Designing a minibinder for a YhcH/YjgK/YiaL family protein

An arginine sits beside a proline on a loop of the target, offering a positive charge and a nonpolar surface side by side. The target is a YhcH/YjgK/YiaL family protein from Pleomorphomonas, and the site extends from this loop across neighbouring strands and loops.

Target sequence: MLKGSMDDAAWRAGLPAALRHMLERLADPALRQAPAGRRDLDGDAFLMVNDYATQPAEALRAESHRRYCDVQVMLEGAEQVGWAALAGDPDAAYDAAGDVAYHVPGPVLAWHAFTAGDVFVFAPDDIHLPGVALHRPARVRKLVGKLPWTTLAGDWPPAAG

Starting binder, 88 residues: MEMTDEEKIEEAKKQLEILFEQQAGGWLKNLDSLKEGEERNPEAWERLEEVLEKMKELYENPPPDALEKYYELQEEMFDLIDIIFPEQ

Co-folded model of the target and the binder:
Amino acid sequence: MLKGSMDDAAWRAGLPAALRHMLERLADPALRQAPAGRRDLDGDAFLMVNDYATQPAEALRAESHRRYCDVQVMLEGAEQVGWAALAGDPDAAYDAAGDVAYHVPGPVLAWHAFTAGDVFVFAPDDIHLPGVALHRPARVRKLVGKLPWTTLAGDWPPAAG
Amino acid sequence: MEMTDEEKIEEAKKQLEILFEQQAGGWLKNLDSLKEGEERNPEAWERLEEVLEKMKELYENPPPDALEKYYELQEEMFDLIDIIFPEQ
């Protein structure tokens, strides 16, 4: 897992090229007012504009992906996101059409605040539980870049700064 | 080139497959976790359930204008959630 900020130019400049290019696409100001939904990018990459209300953790499921890496950027609002490293053989059934495995029961998670300008990068071995309410259900607007893992795997993890 | 009704329906299916689960579908599946909302504001809660069902109907059988209607219901959904669960 990587955690950083859109406002940290040095951090962004130090990222692998595939991640830097994805963040450049996610920085497009037009996305702030774009309708929620999917938008295809070059190759097999795509992005989603996610517009939803946060929920209690018990209403949500921890997830992981195999074909894509998540590049998540918070635009408006805030949530908690849980994280754990995927260890050993996963017990969860993988849905190939949706590129998702849900982990129920999930592992013990480390919790992070996810507020405007924050960036999280989740590789296939990063279990994550996004969308968790801080205090009450509240609207968030979040970008999710879906980067094919094959374009990043050779450069993962990024060199230490 | 102008999209046909069939092309509009296929685009709506593609988008709603992603949108519905994270929005209305998630809320419909987990209403018990949020049942205090009904006690807080029974009228707004009843309308929220109706809105979520209408969003589900658009997802299951999208007309050509499904996305436009869905985005309108989405805005009402968020307004109702703020009424039921206001900031302190």
């Amino acid at each position: 897992m990587l955690k950083g900020s859109m406002d940290d130019a040095a951090w962004r400049a130090g990222l692998p090229a595939a991640l830097r290019h994805m963040l450049e696409r996610l920085a497009d100001p037009a996305l702030r007012q774009a309708p929620a939904g999917r938008r295809d990018l070059d190759g097999d990459a795509f992005l989603m504009v996610n517009d939803y209300a946060t929920q209690p953790a018990e209403a949500l499921r921890a997830e992981s992906h195999r074909r894509y890496c998540d590049v998540q950027v918070m635009l408006e609002g805030a949530e908690q996101v849980g994280w754990a490293a995927l260890a050993g053989d996963p017990d969860a059934a993988y849905d190939a059409a949706g590129d998702v495995a849900y982990h129920v029961p999930g592992p013990v998670l480390a919790w992070h605040a996810f507020t405007a300008g924050d960036v999280f990068v989740f590789a296939p071995d990063d279990i994550h539980l996004p969308g968790v309410a801080l205090h009450r259900p509240a609207r968030v607007r979040k970008l999710v870049g879906k980067l094919p893992w094959t374009t990043l795997a050779g450069d993962w993890p990024p060199a230490a700064g | 080139m102008e999209m046909t009704d069939e092309e509009k329906i296929e685009e709506a299916k593609k988008q709603l497959e992603i949108l519905f689960e994270q929005q209305a579908g998630g809320w419909l599946k987990n209403l018990d976790s949020l049942k205090e909302g009904e006690e807080r504001n029974p009228e707004a809660w009843e309308r929220l359930e109706e809105v979520l069902e209408k969003m589900k109907e658009l997802y299951e059988n999208p007309p050509p204008d499904a996305l436009e209607k869905y985005y309108e219901l989405q805005e009402e959904m968020f307004d109702l959630i703020d009424i039921i669960f206001p900031e302190q």

The binder meets the site mainly through its first and fourth helices. All structures and binding effects here are computed, and none comes from an experiment. Each variant is built on the working design, the best so far, and replaces it only by ranking higher.

What does Gln15→Arg + Pro86→Ile do? The binder's Gln15, in the first helix, rests on target Gly37 and hydrogen-bonds to the Arg38 backbone, while its Pro86, in the tail, grazes target Arg136.

Prediction: The variant ranks far lower. It cannot be placed reliably on the target, so its contacts are unknown. Arginine may suit the space beside the positive Arg38 poorly, but neither mutation is tested alone.

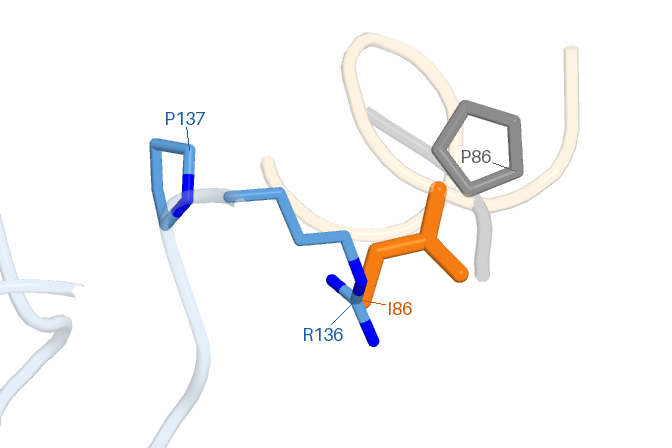
Pro86→Ile laid onto the earlier pose, with the old side chain gray, the new one orange, and target Arg136 and Pro137 blue. Each close-up shows one of several predicted models, with close polar atoms joined by dashes; only those that persist from model to model count as bonds in the text.

The binder's Asp82, in the fourth helix, and Glu87, in the tail, both form salt bridges with target Arg136. How does Asp82→Ala + Glu87→Ala fare?

Prediction: Predicted affinity is much lower, and no dependable binding arrangement emerges. Alanine cannot pair with a charge, so leaving Arg136 without these acidic partners is the likely cost.

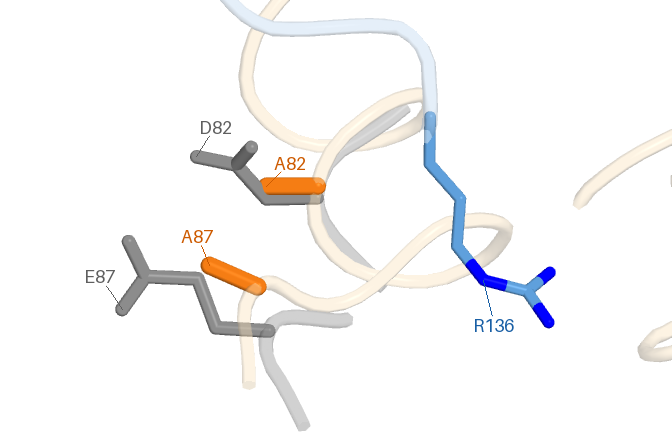
Asp82→Ala + Glu87→Ala beside target Arg136.

What about Gln22→Glu + Asp82→Tyr? The binder's Gln22, in the first helix, lies against target Asn50 and hydrogen-bonds to it, while Asp82 pairs with target Arg136.

Prediction: This variant ranks lower. Glu22 only brushes target Met48, Asn50 and Tyr52, and Tyr82 finds no lasting contact. Binder Trp27 gains a hydrogen bond to the target's Ala53 backbone, and binder Ile81 shifts from Pro137 to Ala53, but these adjustments apparently fail to repay the lost polar contacts.

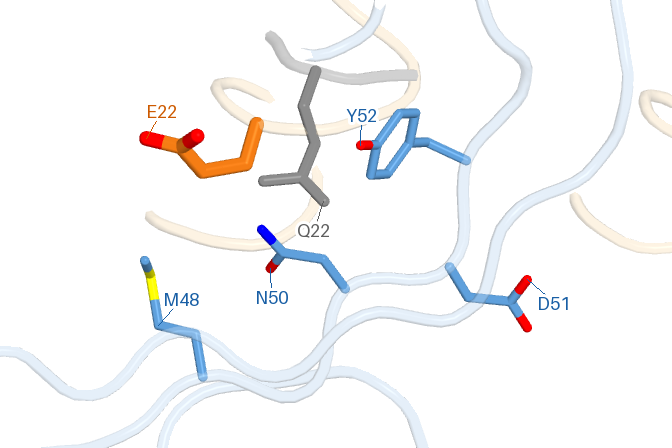
Gln22→Glu with target Met48, Asn50, Asp51 and Tyr52.

In the binder's fourth helix, Gln74 hydrogen-bonds to target Asp51, and Phe85 lies against target Arg136 and Pro137, with a backbone hydrogen bond to Arg136. What follows from Gln74→Arg + Phe85→Tyr?

Prediction: It ranks higher and becomes the working design. Tyr85 keeps the old ring's contacts, while Arg74 sits near the like-charged target Arg139. Binder Gln22 and Trp27 gain hydrogen bonds to the target backbone at Asp51 and Ala53, though Gln15 loses its bond to Arg38. The new bonds may explain the gain, which cannot be assigned to either mutation.

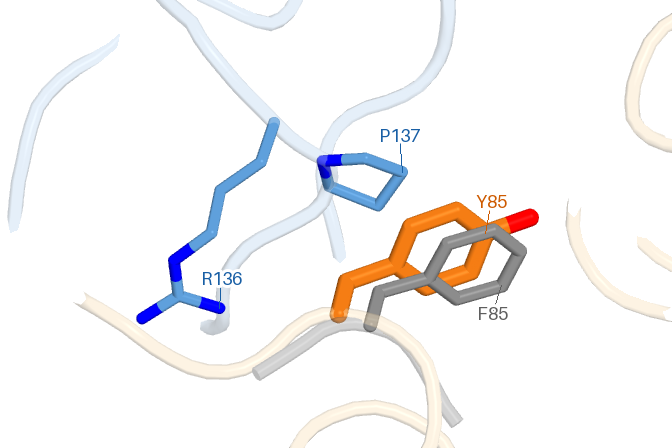
Phe85→Tyr against target Arg136 and Pro137.

Binder Gln22 now bonds to both Asn50 and the Asp51 backbone of the target, while Glu87 only skims target Arg136. Where does Gln22→Lys + Glu87→Gln rank?

Prediction: It ranks far lower, with no trustworthy placement on the target. Lysine cannot both donate and accept hydrogen bonds as an amide does, and both mutations make the binder more positive against an arginine-bearing surface. Either effect could contribute.

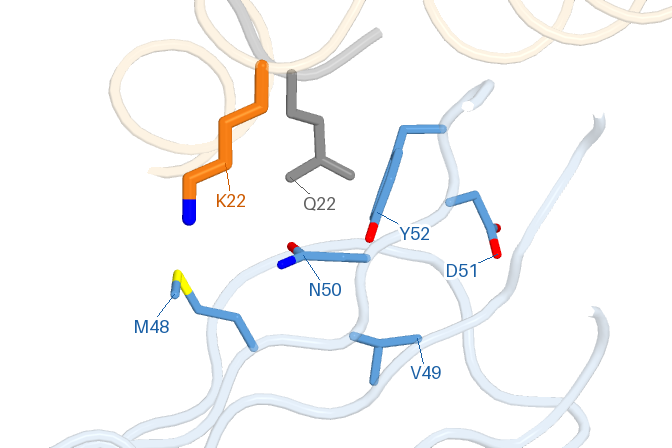
Gln22→Lys with target Met48, Val49, Asn50, Asp51 and Tyr52.

How does Gln23→Tyr + Pro86→Ala compare? The binder's Gln23, in the first helix, hydrogen-bonds to the target's Asp51 backbone, and Pro86 has only a light contact with target Arg136.

Prediction: Predicted affinity is far lower, and the binder's position is uncertain. A rigid, bulky ring probably cannot reproduce glutamine's bond to the strand, although a looser tail may also matter.

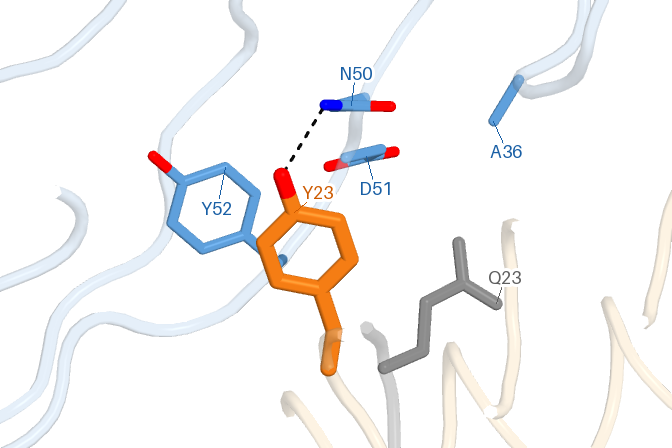
Gln23→Tyr with target Ala36, Asn50, Asp51 and Tyr52.

On the binder's fourth helix, Glu75 forms a salt bridge with target Arg139 while lying near Asp51, and Phe78 covers target Asp51, Tyr52, Ala53 and Arg139. What happens with Glu75→Asp + Phe78→Asp?

Prediction: The design ranks much lower and has no reliable bound structure. Aspartate at 78 plausibly removes a broad packing surface and adds negative charge near Asp51, while the shorter acid at 75 may struggle to reach Arg139.

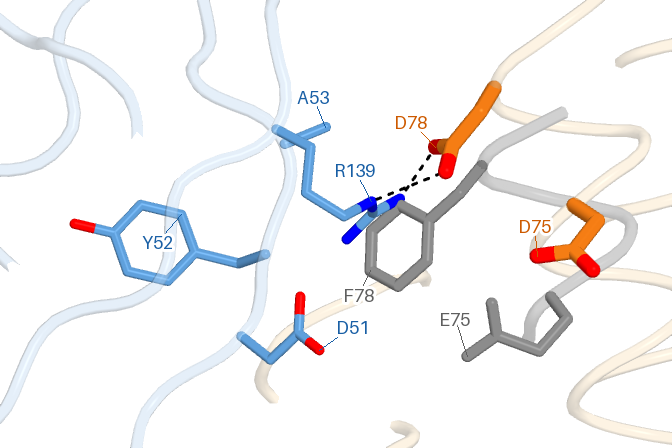
Glu75→Asp + Phe78→Asp with target Asp51, Tyr52, Ala53 and Arg139.

What if two first-helix amides become hydrophobic, in Gln22→Leu + Asn30→Ile? Gln22 bonds to target Asn50 and Asp51. Asn30 hydrogen-bonds to target Gln55 and the backbone of Ala59, against which it also rests.

Prediction: The pair ranks far lower, leaving no clear interface to inspect. Neither new side chain can hydrogen-bond, which suggests that nonpolar bulk is a poor substitute in at least one of these places.

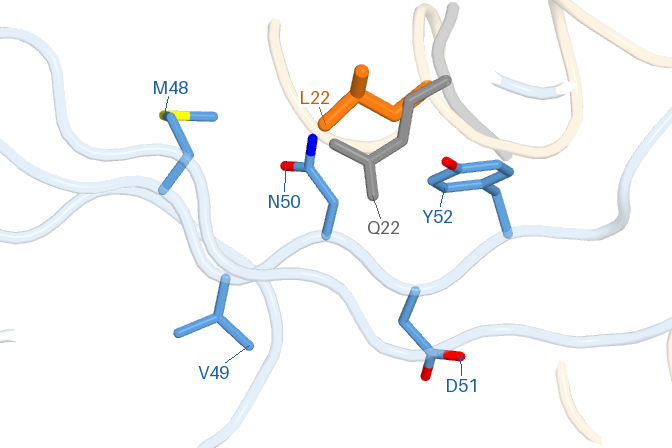
Gln22→Leu laid onto the earlier pose, with target Met48, Val49, Asn50, Asp51 and Tyr52.

The binder's Trp27, in the first helix, nestles against target Ala53, Gln55 and Pro137 and hydrogen-bonds to the Ala53 backbone. Its Glu87 just reaches target Arg136. How does Trp27→Val + Glu87→Asp do?

Prediction: Predicted affinity is much lower, with no convincing docked position. Valine has neither the reach of the indole ring nor its hydrogen-bond donor, making it the likelier cause, though it is not tested alone.

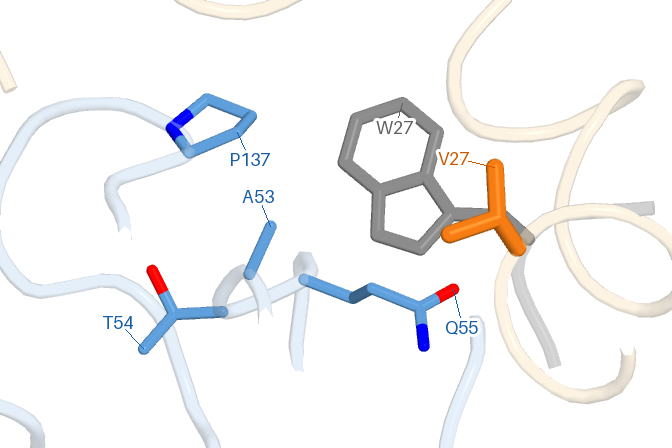
Trp27→Val laid onto the earlier pose, with target Ala53, Thr54, Gln55 and Pro137.

And Trp27→Leu + Asp82→Trp? This replaces the same ring over target Ala53, along with the binder acid that pairs with target Arg136.

Prediction: This too ranks far lower. Of the old ring's partners, Leu27 keeps only Gln55, and Trp82 makes no stable contact. Binder Arg40 also comes near the like-charged Arg136. Lost packing and lost polar pairing probably both count.

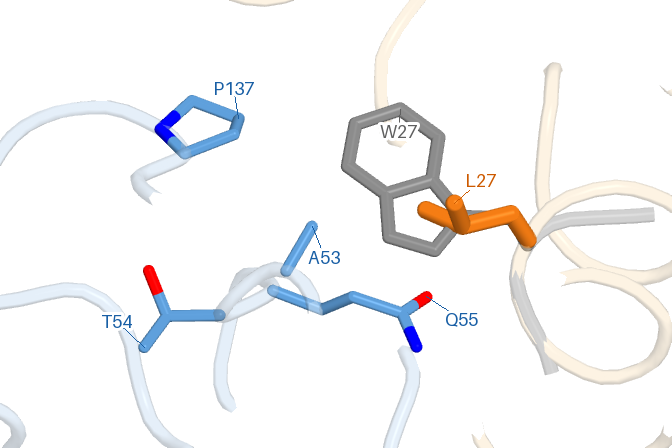
Trp27→Leu with target Ala53, Thr54, Gln55 and Pro137.

What comes of Gln22→Ala + Glu75→Lys? Binder Gln22 bonds to target Asn50 and Asp51, while binder Glu75 lies near the target's acidic Asp51 and pairs with its Arg139.

Prediction: The variant ranks far lower and cannot be positioned with confidence. Lysine might complement Asp51, but it would give up the salt bridge and face Arg139 with a like charge, while alanine would shed the amide's hydrogen bonds.

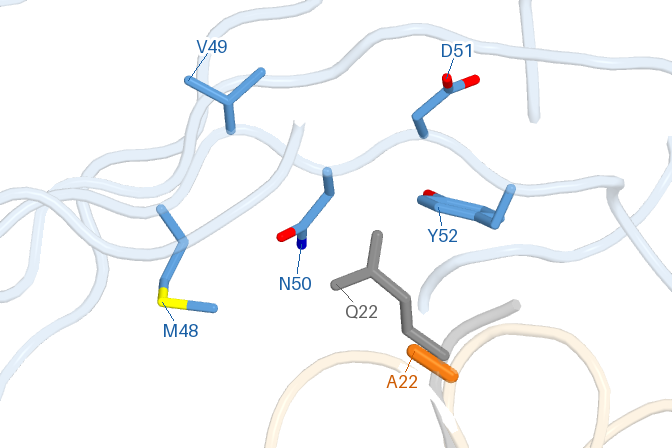
Gln22→Ala laid onto the earlier pose, with target Met48, Val49, Asn50, Asp51 and Tyr52.

Binder Asn30 bonds to target Gln55 and Ala59, and binder Tyr85 lies on target Arg136 and Pro137. What is the effect of Asn30→Thr + Tyr85→Phe?

Prediction: Predicted affinity is far lower, and no reliable complex is modelled. Phenylalanine at 85 makes the same contacts in the starting design, so suspicion falls on threonine, which may be too short to copy asparagine's bonds. The lost tyrosine hydroxyl could still contribute.

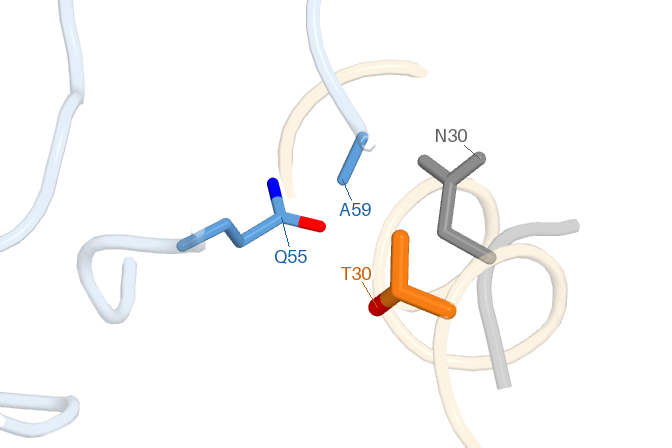
Asn30→Thr with target Gln55 and Ala59.

Where does Leu19→Thr + Arg74→Ser land? The binder's Leu19, in the first helix, leans on target Ala36, and its Arg74 sits near target Arg139.

Prediction: It ranks about the same, so the working design stays. Thr19 grazes target Ala36 and Gly37, and Ser74 has no consistent partner. Binder Gln15 and Tyr71 gain hydrogen bonds to the target backbone as Gln22 loses its own. Gains and losses may cancel, and neither old side chain appears essential.

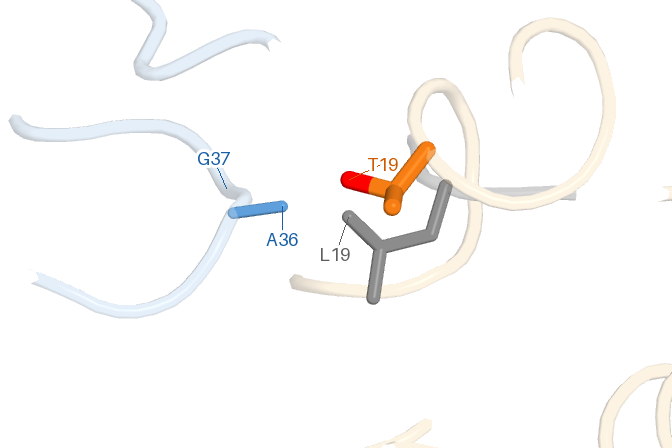
Leu19→Thr with target Ala36 and Gly37.

The binder's Ile18, in the first helix, touches target Gly37 and Met48, while its Pro86 skims target Arg136. What does Ile18→Phe + Pro86→Glu bring?

Prediction: Predicted affinity is higher, and both mutations join the working design. Phe18 spreads over Gly37, Arg38 and Met48, while Glu86 still only brushes Arg136. Broader packing is a plausible reason, as is longer-range attraction between the new acid and the arginine, and this variant cannot separate them.

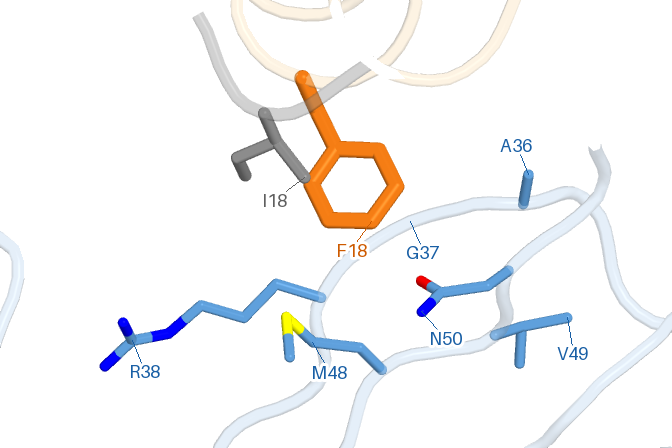
Ile18→Phe with target Ala36, Gly37, Arg38, Met48, Val49 and Asn50.

What about Ala44→Gly + Arg74→Asn? Ala44, in the binder's third helix, has no lasting contact with the target, and Arg74 remains near target Arg139.

Prediction: The variant ranks higher and becomes the working design. Gly44 has no steady contact either, and Asn74 lightly touches target Asp51. Binder Lys14 gains a salt bridge with target Asp40, and Gln15 regains target Gly37 and Arg38, while Gln22 loses Asn50 and Tyr52. Relief of charge repulsion may help, but the earlier variant with Ser74 also removes that charge without a net gain, so the contacts do not settle the cause.

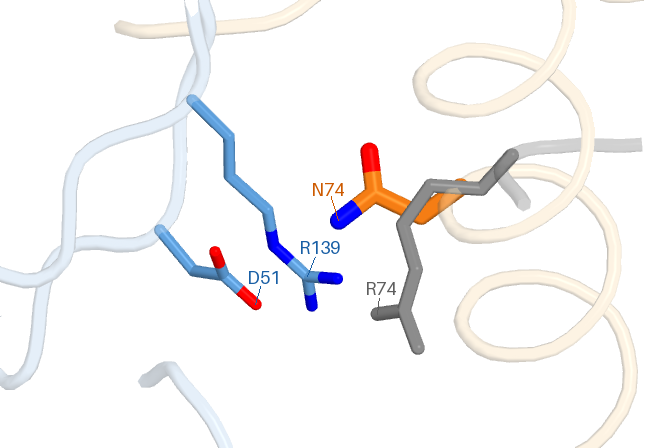
Arg74→Asn with target Asp51 and Arg139.

This design is the best overall. It carries Ile18→Phe + Ala44→Gly + Gln74→Asn + Phe85→Tyr + Pro86→Glu, ranks far higher than the start, and has a confidently predicted interface.

Final sequence: MEMTDEEKIEEAKKQLEFLFEQQAGGWLKNLDSLKEGEERNPEGWERLEEVLEKMKELYENPPPDALEKYYELNEEMFDLIDIIYEEQ

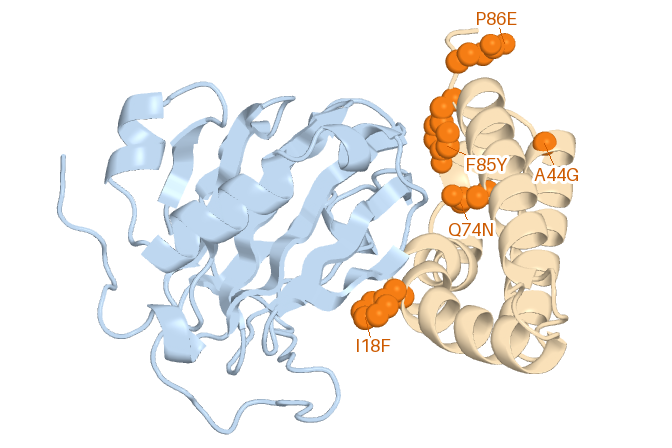
The final complex, with the target pale blue, the binder pale orange, and side chains that differ from the start as orange spheres.

What does this target want from a binder? Because the mutations come in pairs, lessons about single positions are inferences. The predictions favor aromatic side chains along both binding helices: Trp27 on target Ala53, Gln55 and Pro137, Phe78 across target Asp51 to Ala53, Tyr85 on target Arg136 and Pro137, and Phe18 on target Met48. Binder Leu19, Leu34, Tyr71 and Ile81 add further packing.

They also favor amides at binder positions 15, 23 and 30 that hydrogen-bond to the target backbone, and complementary charges, with binder Lys14 facing Asp40 and binder Glu75 facing Arg139. The binder's Gln22 and Asp82 are worth keeping: neither is a main contact in the final model, yet every variant replacing either ranks lower. Binder position 74 is more tolerant, with a small neutral amide in the best design. The predictions argue against shrinking the rings at 27 and 78, trading the backbone-bonding amides for charged or nonpolar groups, and stripping away the acids that face the target's Arg136 and Arg139.